Designing a nanobody against a DUF2188 domain-containing protein

The surface covered by the binder ran from a helical stretch of the target across several strands and their connecting loops, mixing hydrophobic side chains with charged residues and exposed backbone. The target was a DUF2188 domain-containing protein from a Patescibacteria bacterium, and the binder was a nanobody of 121 residues.

Target sequence: MKKRRINLKNTPKVKEYNRALRIGSKIQHVVQHNGAWAVKRSGASKATGVYNKQDRAINKAIKIAKNYGTSVIVHGRDGKIRDIKRP

Starting nanobody: QVQLVESGGGLVQAGGSLRLSCAASGFTFTDHIDYWYRQAPGKEREWVAAILSDGVLKRYADSVKGRFTISRDNAKNTVYLQMNSLKPEDTAVYYCNVAPAPPSSPGLAYWGQGTQVTVSA

This is the structural model for those sequences.
């Protein structure tokens, strides 16, 4: 059996996956956070910002999503998706 | 792996109609959002319609409300954009896009190659 050195990080399939992840990780969510409203990108553990009012969180999320060409997903206090906003 | 294939574009006169399709394969998101984006020459890409995977929540850009309708057929894993009362301003390449909806999900956003829509005066 011949050994072949393959850099799995650089295969076309891995490159496509990493690109999709980089682009999609800029989708913005507005979620309830300890009585306030957090803006966070998809998959992040930490909020980008926390705001006392949902409208301020939504406006911040829209600004970020516009910069990346993505969208804003607004979650209610119950966790259900209530809106999808255009940046 | 993931493939999104747009079709249904073409040349149409103002006031006409087109129906775009986006056939999806290679993903198994249980909660996701399907989008239609468009990009006109020299302009930024903008989304014009979105549908949550439950088929109930739908959203539209103001410029297309009342003229465009987004829908999906879950059995075919296909998203449609019915475009009525078309205007020259609707001329663009139309792209479909799929992304997982939950905030904790990895942000994997997949795009199709696009289909051209040209609306003549």
């Amino acid at each position: 059996m011949k050994k072949r050195r393959i850099n799995l990080k650089n295969t076309p399939k891995v490159k496509e996956y990493n690109r999709a992840l980089r682009i999609g990780s800029k989708i913005q969510h507005v979620v309830q956070h300890n009585g306030a409203w957090a803006v966070k990108r998809s998959g992040a553990s930490k909020a980008t910002g926390v705001y006392n009012k949902q409208d301020r969180a939504i406006n911040k999320a829209i600004k970020i999503a516009k910069n990346y060409g993505t969208s804003v997903i607004v979650h209610g206090r119950d966790g259900k998706i209530r809106d999808i906003k255009r940046p | 792996q993931v493939q999104l294939v747009e079709s249904g574009g073409g040349l149409v006169q103002a006031g006409g109609s087109l129906r775009l399709s986006c056939a999806a394969s290679g993903f198994t998101f249980t909660d996701h959002i399907d989008y239609w984006y468009r990009q006109a020459p020299g302009k930024e890409r903008e989304w014009v319609a979105a549908i949550l995977s439950d088929g109930v929540l739908k959203r539209y850009a103001d410029s297309v409300k009342g003229r465009f309708t987004i829908s999906r057929d879950n059995a075919k894993n296909t998203v449609y954009l019915q475009m009525n009362s078309l205007k020259p301003e609707d001329t663009a390449v139309y792209y479909c896009n799929v992304a997982p909806a939950p905030p904790s999900s990895p942000g994997l956003a997949y795009w199709g190659q696009g289909t051209q829509v040209t609306v003549s005066a």

Residues are numbered sequentially along each chain, without an antibody numbering scheme. All structures and effects on binding were computed, and none was measured. Each design made one replacement in the baseline, meaning the best design so far, and was compared with it.

1. The first design replaced G with M at position 107 in CDR3, and predicted binding was far worse. The glycine had formed backbone hydrogen bonds with target G24 and S25. With methionine, no reliable complex emerged, so a long, nonpolar side chain may have been a poor match for this loop of the target.

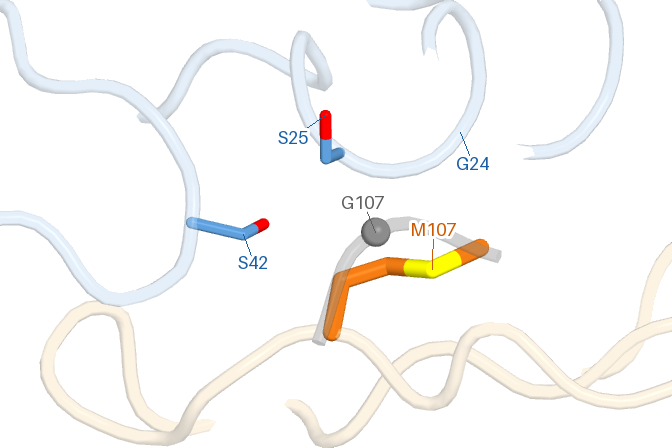
G to M at position 107 beside target G24, S25 and S42, with the old side chain gray, the new one orange and target residues blue. Each close-up shows one of several predicted models, with close polar atoms joined by dashes; the text follows the consensus of the predictions, so the two can differ.

2. With P to I at position 103 in CDR3, one would have expected weaker binding. Proline had rested against target H29, V31 and H75, with a backbone hydrogen bond to G43. Isoleucine kept most of this but traded H75 for K40. Elsewhere, binder E46 lost its salt bridge to target R86, suggesting that the branched side chain shifted the fit.

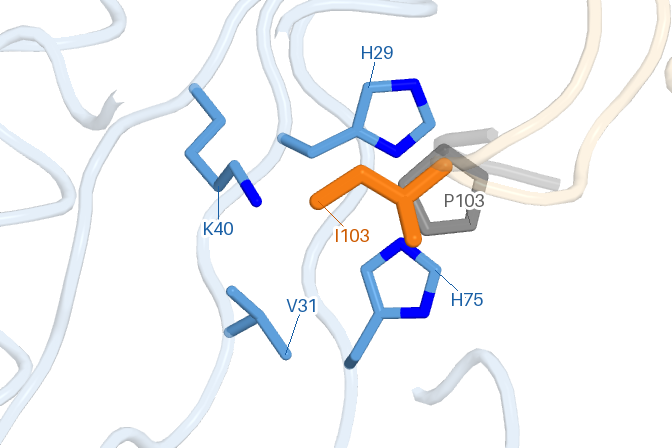
P to I at position 103, with target H29, V31, K40 and H75.

3. Predicted affinity fell sharply for S to R at position 104 in CDR3. Serine had only grazed target G43, and the arginine variant could not be placed with confidence. A long, positive side chain may have been unwelcome on a target already rich in lysine and arginine.

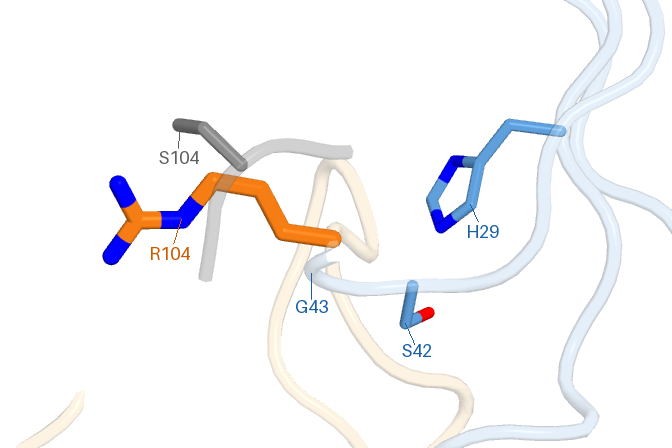
S to R at position 104, laid onto the earlier pose, with target H29, S42 and G43.

4. With Y in place of P at position 103, the binder was predicted to bind far less avidly. No dependable binding arrangement was found. The aromatic ring was probably too large for the space that proline had filled among target H29, V31 and H75.

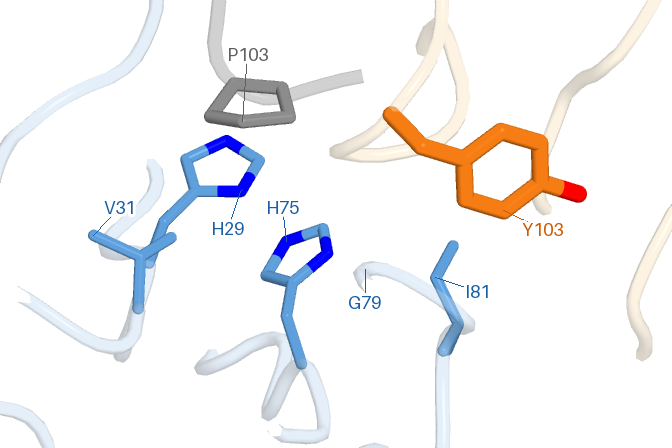
P to Y at position 103, laid onto the earlier pose, with target H29, V31, H75, G79 and I81.

5. Next came P to T at position 102 in CDR3, and modelled binding improved. Proline had brushed target H29, and threonine touched H29 and S42 just as lightly. The gains lay elsewhere: binder V2 hydrogen-bonded through its backbone to target E16, binder Y35 met target I27, and binder Y37 bonded to the backbone of target G69. Removing the rigid ring may have let the binder settle differently. This design became the baseline.

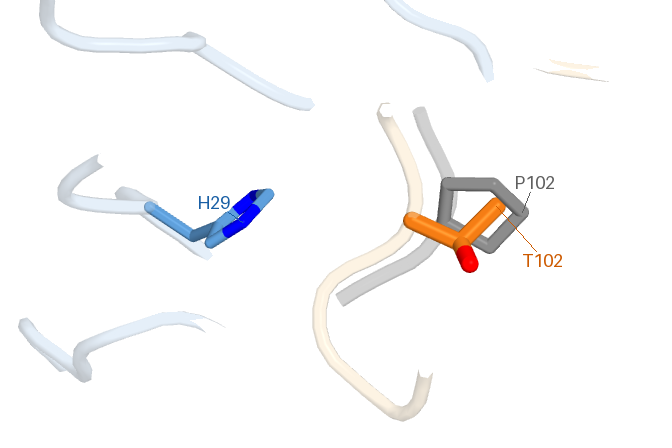
P to T at position 102, with target H29.

6. For L to R at position 108 in CDR3, the prediction was worse binding. Both residues lay against target Y17, A20 and L21, but arginine brought a charge to a hydrophobic patch that presumably suited leucine better. The contacts that V2, Y35 and Y37 had gained in design 5 also disappeared.

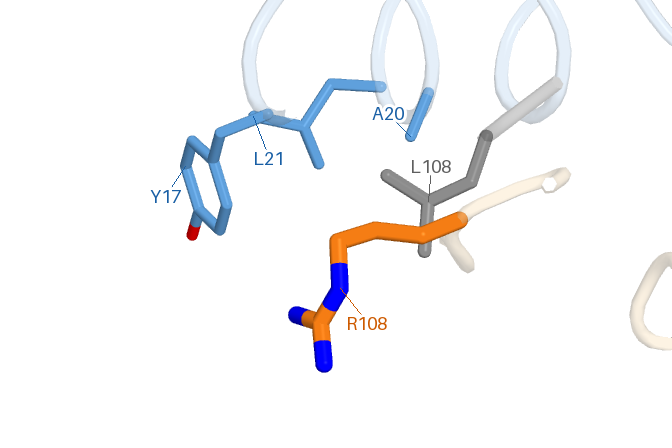
L to R at position 108, with target Y17, A20 and L21.

7. Replacing L with Q at position 57 in CDR2 was expected to weaken binding greatly. Leucine had leaned on target D83 and I84, whereas glutamine gave no trustworthy complex. A polar amide was probably a poor substitute for a compact hydrophobic group next to I84.

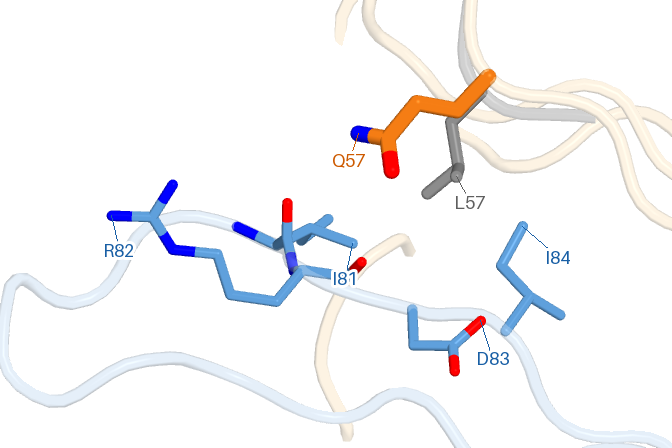
L to Q at position 57, laid onto the earlier pose, with target I81, R82, D83 and I84.

8. Computed affinity went down with Y to H at position 110 in CDR3. Tyrosine had covered target A20, which the smaller, more polar histidine scarcely reached. Binder W47 and W111 picked up contacts with target K85 and I23, respectively, but the gains of design 5 were lost. The larger ring appeared to serve better here.

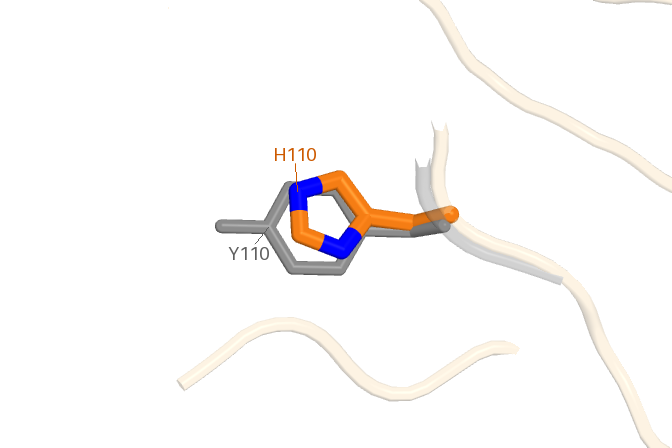
Y to H at position 110, with the old binder laid onto the new pose and no target residue near enough to draw.

9. With R to F at position 59 in CDR2, the binder was predicted to hold the target far less well. Arginine had formed a salt bridge with target D83 and lain against I84. Phenylalanine touched R82, D83 and I84 but could not pair with the acid, which probably accounted for much of the decline. The gains of design 5 vanished too.

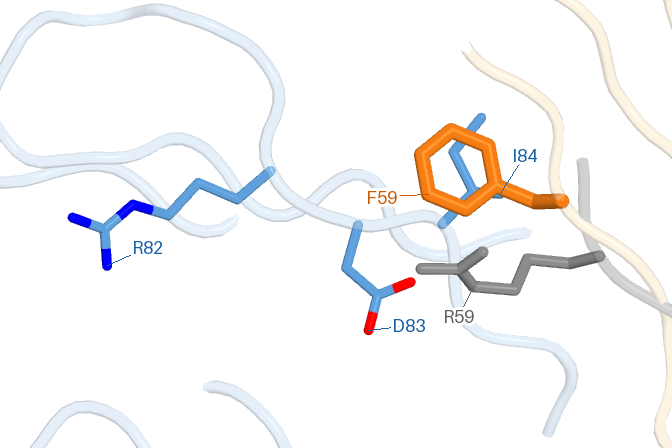
R to F at position 59, with target R82, D83 and I84.

10. The replacement was P to A at position 103, and modelled binding worsened. In this baseline, proline reached target H29, V31, K40 and H75. Alanine kept only H29 and the backbone bond to G43, and the gains of design 5 were again absent. With isoleucine and tyrosine also faring worse, the site seemed to favor the particular size and shape of proline.

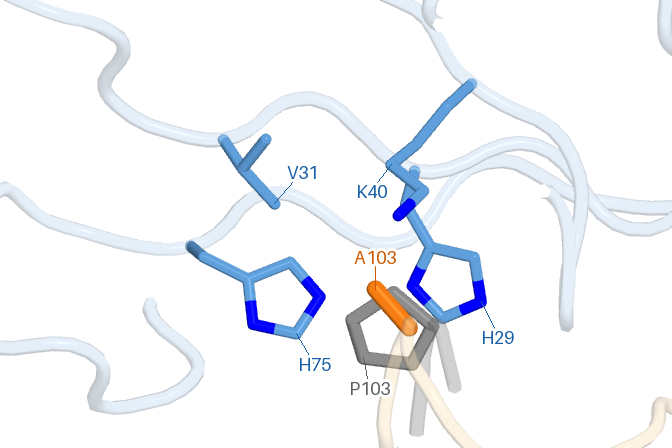
P to A at position 103, with target H29, V31, K40 and H75.

11. The verdict on A to T at position 50 in CDR2 was weaker predicted binding. Both side chains met target I84, so the local contacts did not explain the result, although the gains of design 5 were lost. Threonine's extra bulk and hydroxyl may have sat poorly against the isoleucine.

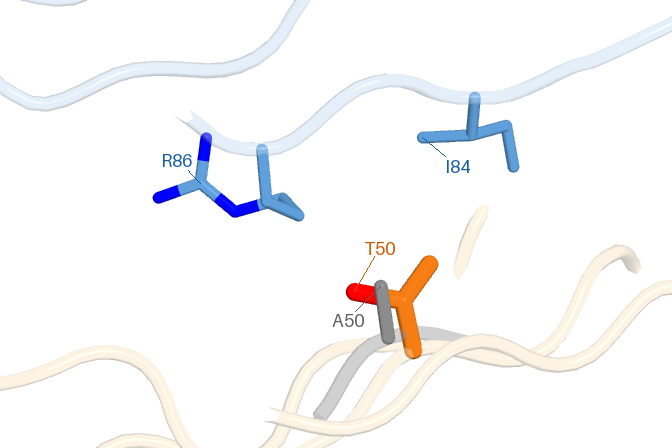
A to T at position 50, with target I84 and R86.

12. One would have expected R to Y at position 59 to give much weaker binding. No convincing complex was obtained. Like phenylalanine, tyrosine lacked the charge for a salt bridge with target D83, strengthening the inference that this pairing mattered.

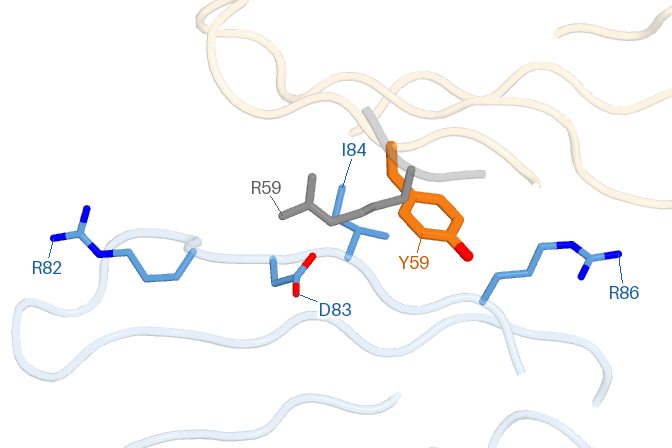
R to Y at position 59, with target R82, D83, I84 and R86.

13. Predicted affinity dropped steeply for L to Y at position 57. Tyrosine kept leucine's contacts with target D83 and I84, added R82, and hydrogen-bonded to D83 and to the backbone of R82 and I84. This richer set of contacts did not explain the outcome. Both glutamine and tyrosine introduced polar groups, so the position may simply have preferred a purely aliphatic side chain.

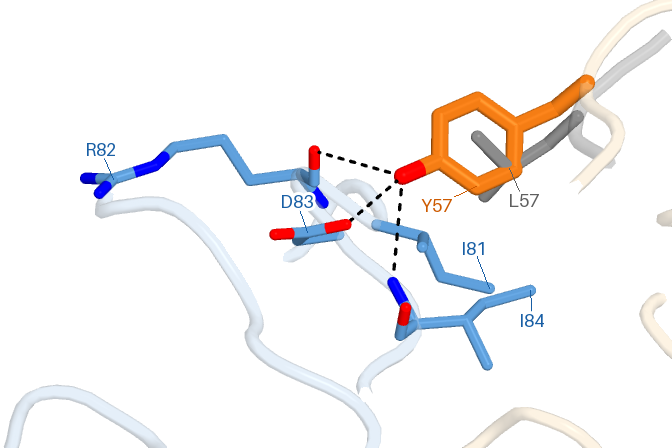
L to Y at position 57, with target I81, R82, D83 and I84.

14. With S to L at position 105 in CDR3, the binder was expected to bind less avidly. The backbone hydrogen bond to target G43 survived, but leucine found no partner for its hydrophobic side chain, and the gains of design 5 disappeared. The added bulk apparently cost something and brought nothing in return.

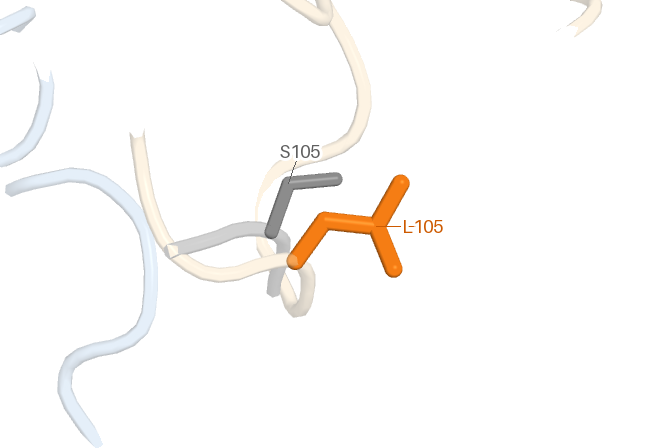
S to L at position 105, with no target residue near enough to draw.

15. This design replaced G with N at position 107, and computed binding improved. In the baseline, glycine made a backbone hydrogen bond with target S25. Asparagine bonded to the side chain of S25 and the backbone of S25 and K26, and nestled against G24 and R41. Its short amide could plausibly satisfy polar groups that methionine could not. Near the binder's N-terminus, Q1 gained a hydrogen bond to target R19, and V2 exchanged its bond to E16 for a backbone bond to A20. This became the baseline, with T102 retained.

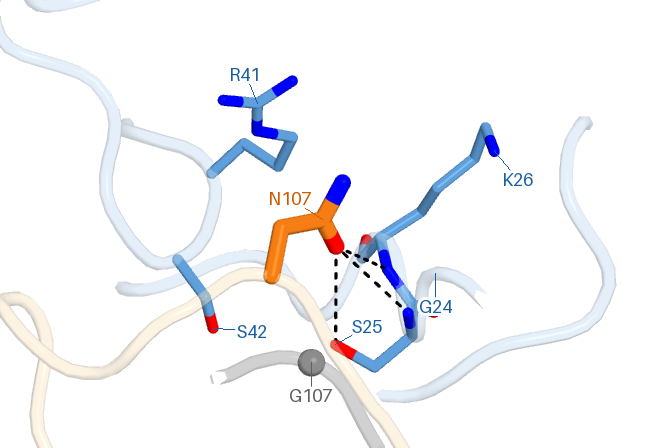
G to N at position 107, with target G24, S25, K26, R41 and S42.

16. For S to T at position 105, the prediction was far worse binding. Threonine merely skimmed target S42 and G43, losing serine's backbone bond to G43, and the new bonds from binder Q1 and V2 went as well. Since leucine had also fared poorly, the loop seemed to need a small, unbranched residue here.

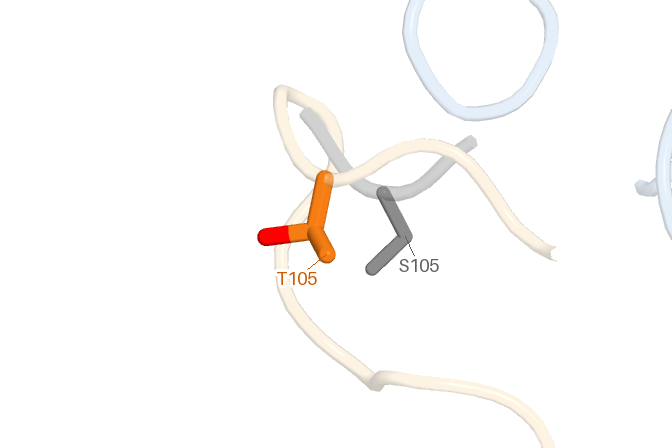
S to T at position 105, with no target residue near enough to draw.

17. Replacing Y with I at position 35, by CDR1, was expected to loosen binding. Tyrosine had both pressed against target S71 and hydrogen-bonded to it, whereas the shorter isoleucine had no hydroxyl and hardly reached it. Binder W47 took up a bond to S71, but this apparently did not compensate, and other contacts were lost, including the salt bridge from binder E46 to target R86.

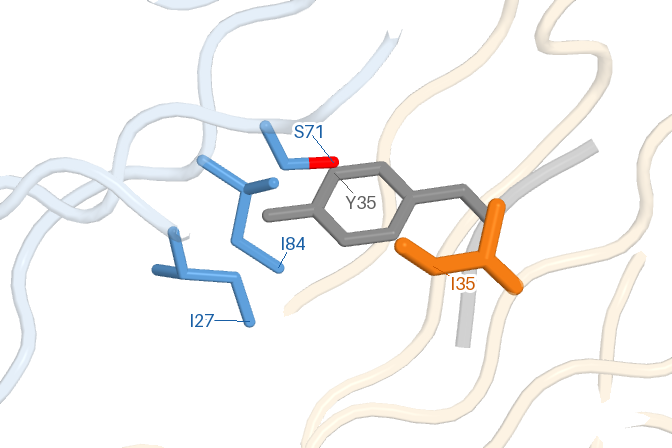
Y to I at position 35, with target I27, S71 and I84.

18. Predicted affinity stayed about the same for S to Q at position 104, and the baseline was kept. Both residues made only glancing contact with target G43, and the loss of the bond from binder Q1 to target R19 had little apparent effect. Tolerance of neutral glutamine suggested that arginine's charge or greater length had been the problem in design 3.

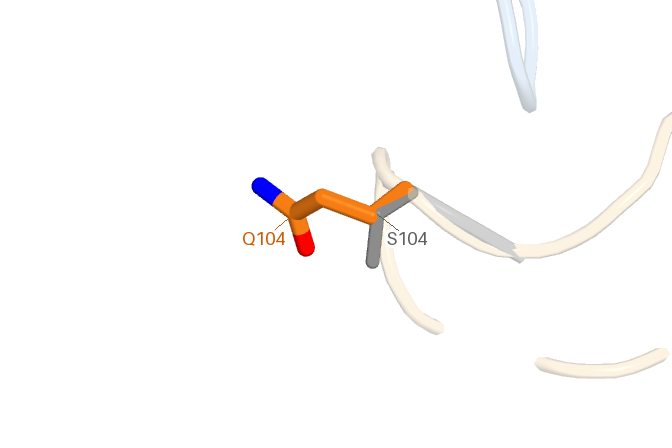
S to Q at position 104, with no target residue near enough to draw.

The best design overall was design 15, which carried P to T at position 102 and G to N at position 107. It was predicted to bind far better than the starting nanobody, with a confidently modelled interface.

Final nanobody: QVQLVESGGGLVQAGGSLRLSCAASGFTFTDHIDYWYRQAPGKEREWVAAILSDGVLKRYADSVKGRFTISRDNAKNTVYLQMNSLKPEDTAVYYCNVAPATPSSPNLAYWGQGTQVTVSA

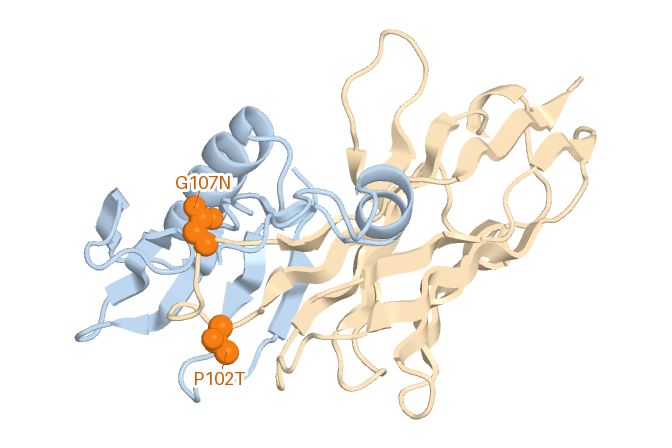
The final complex, with the target pale blue, the binder pale orange and the side chains that differ from the start as orange spheres.

Taken together, the predictions favored a binder that covered target D83 and I84 with a positive R59, an aliphatic L57 and a small A50, while Y35 offered a ring and a hydroxyl to target S71. In CDR3, they favored P103 against target H29, V31, K40 and H75, a small S105 bonded through its backbone to target G43, and the short amide of N107 at target G24 to K26. Threonine was preferred to proline at position 102, probably for its effect on the loop. Leucine at 108 and tyrosine at 110 were preferred to the more polar replacements tried near target A20.

The predictions disfavored aromatic residues at binder positions 57 and 59, glutamine at 57, arginine at 104 or 108, methionine at 107, added bulk at 50 or 105, and every replacement tried for P103. Extra contacts alone were a poor guide, and the favored side chains were those whose size and polarity appeared to match their own patch of the target.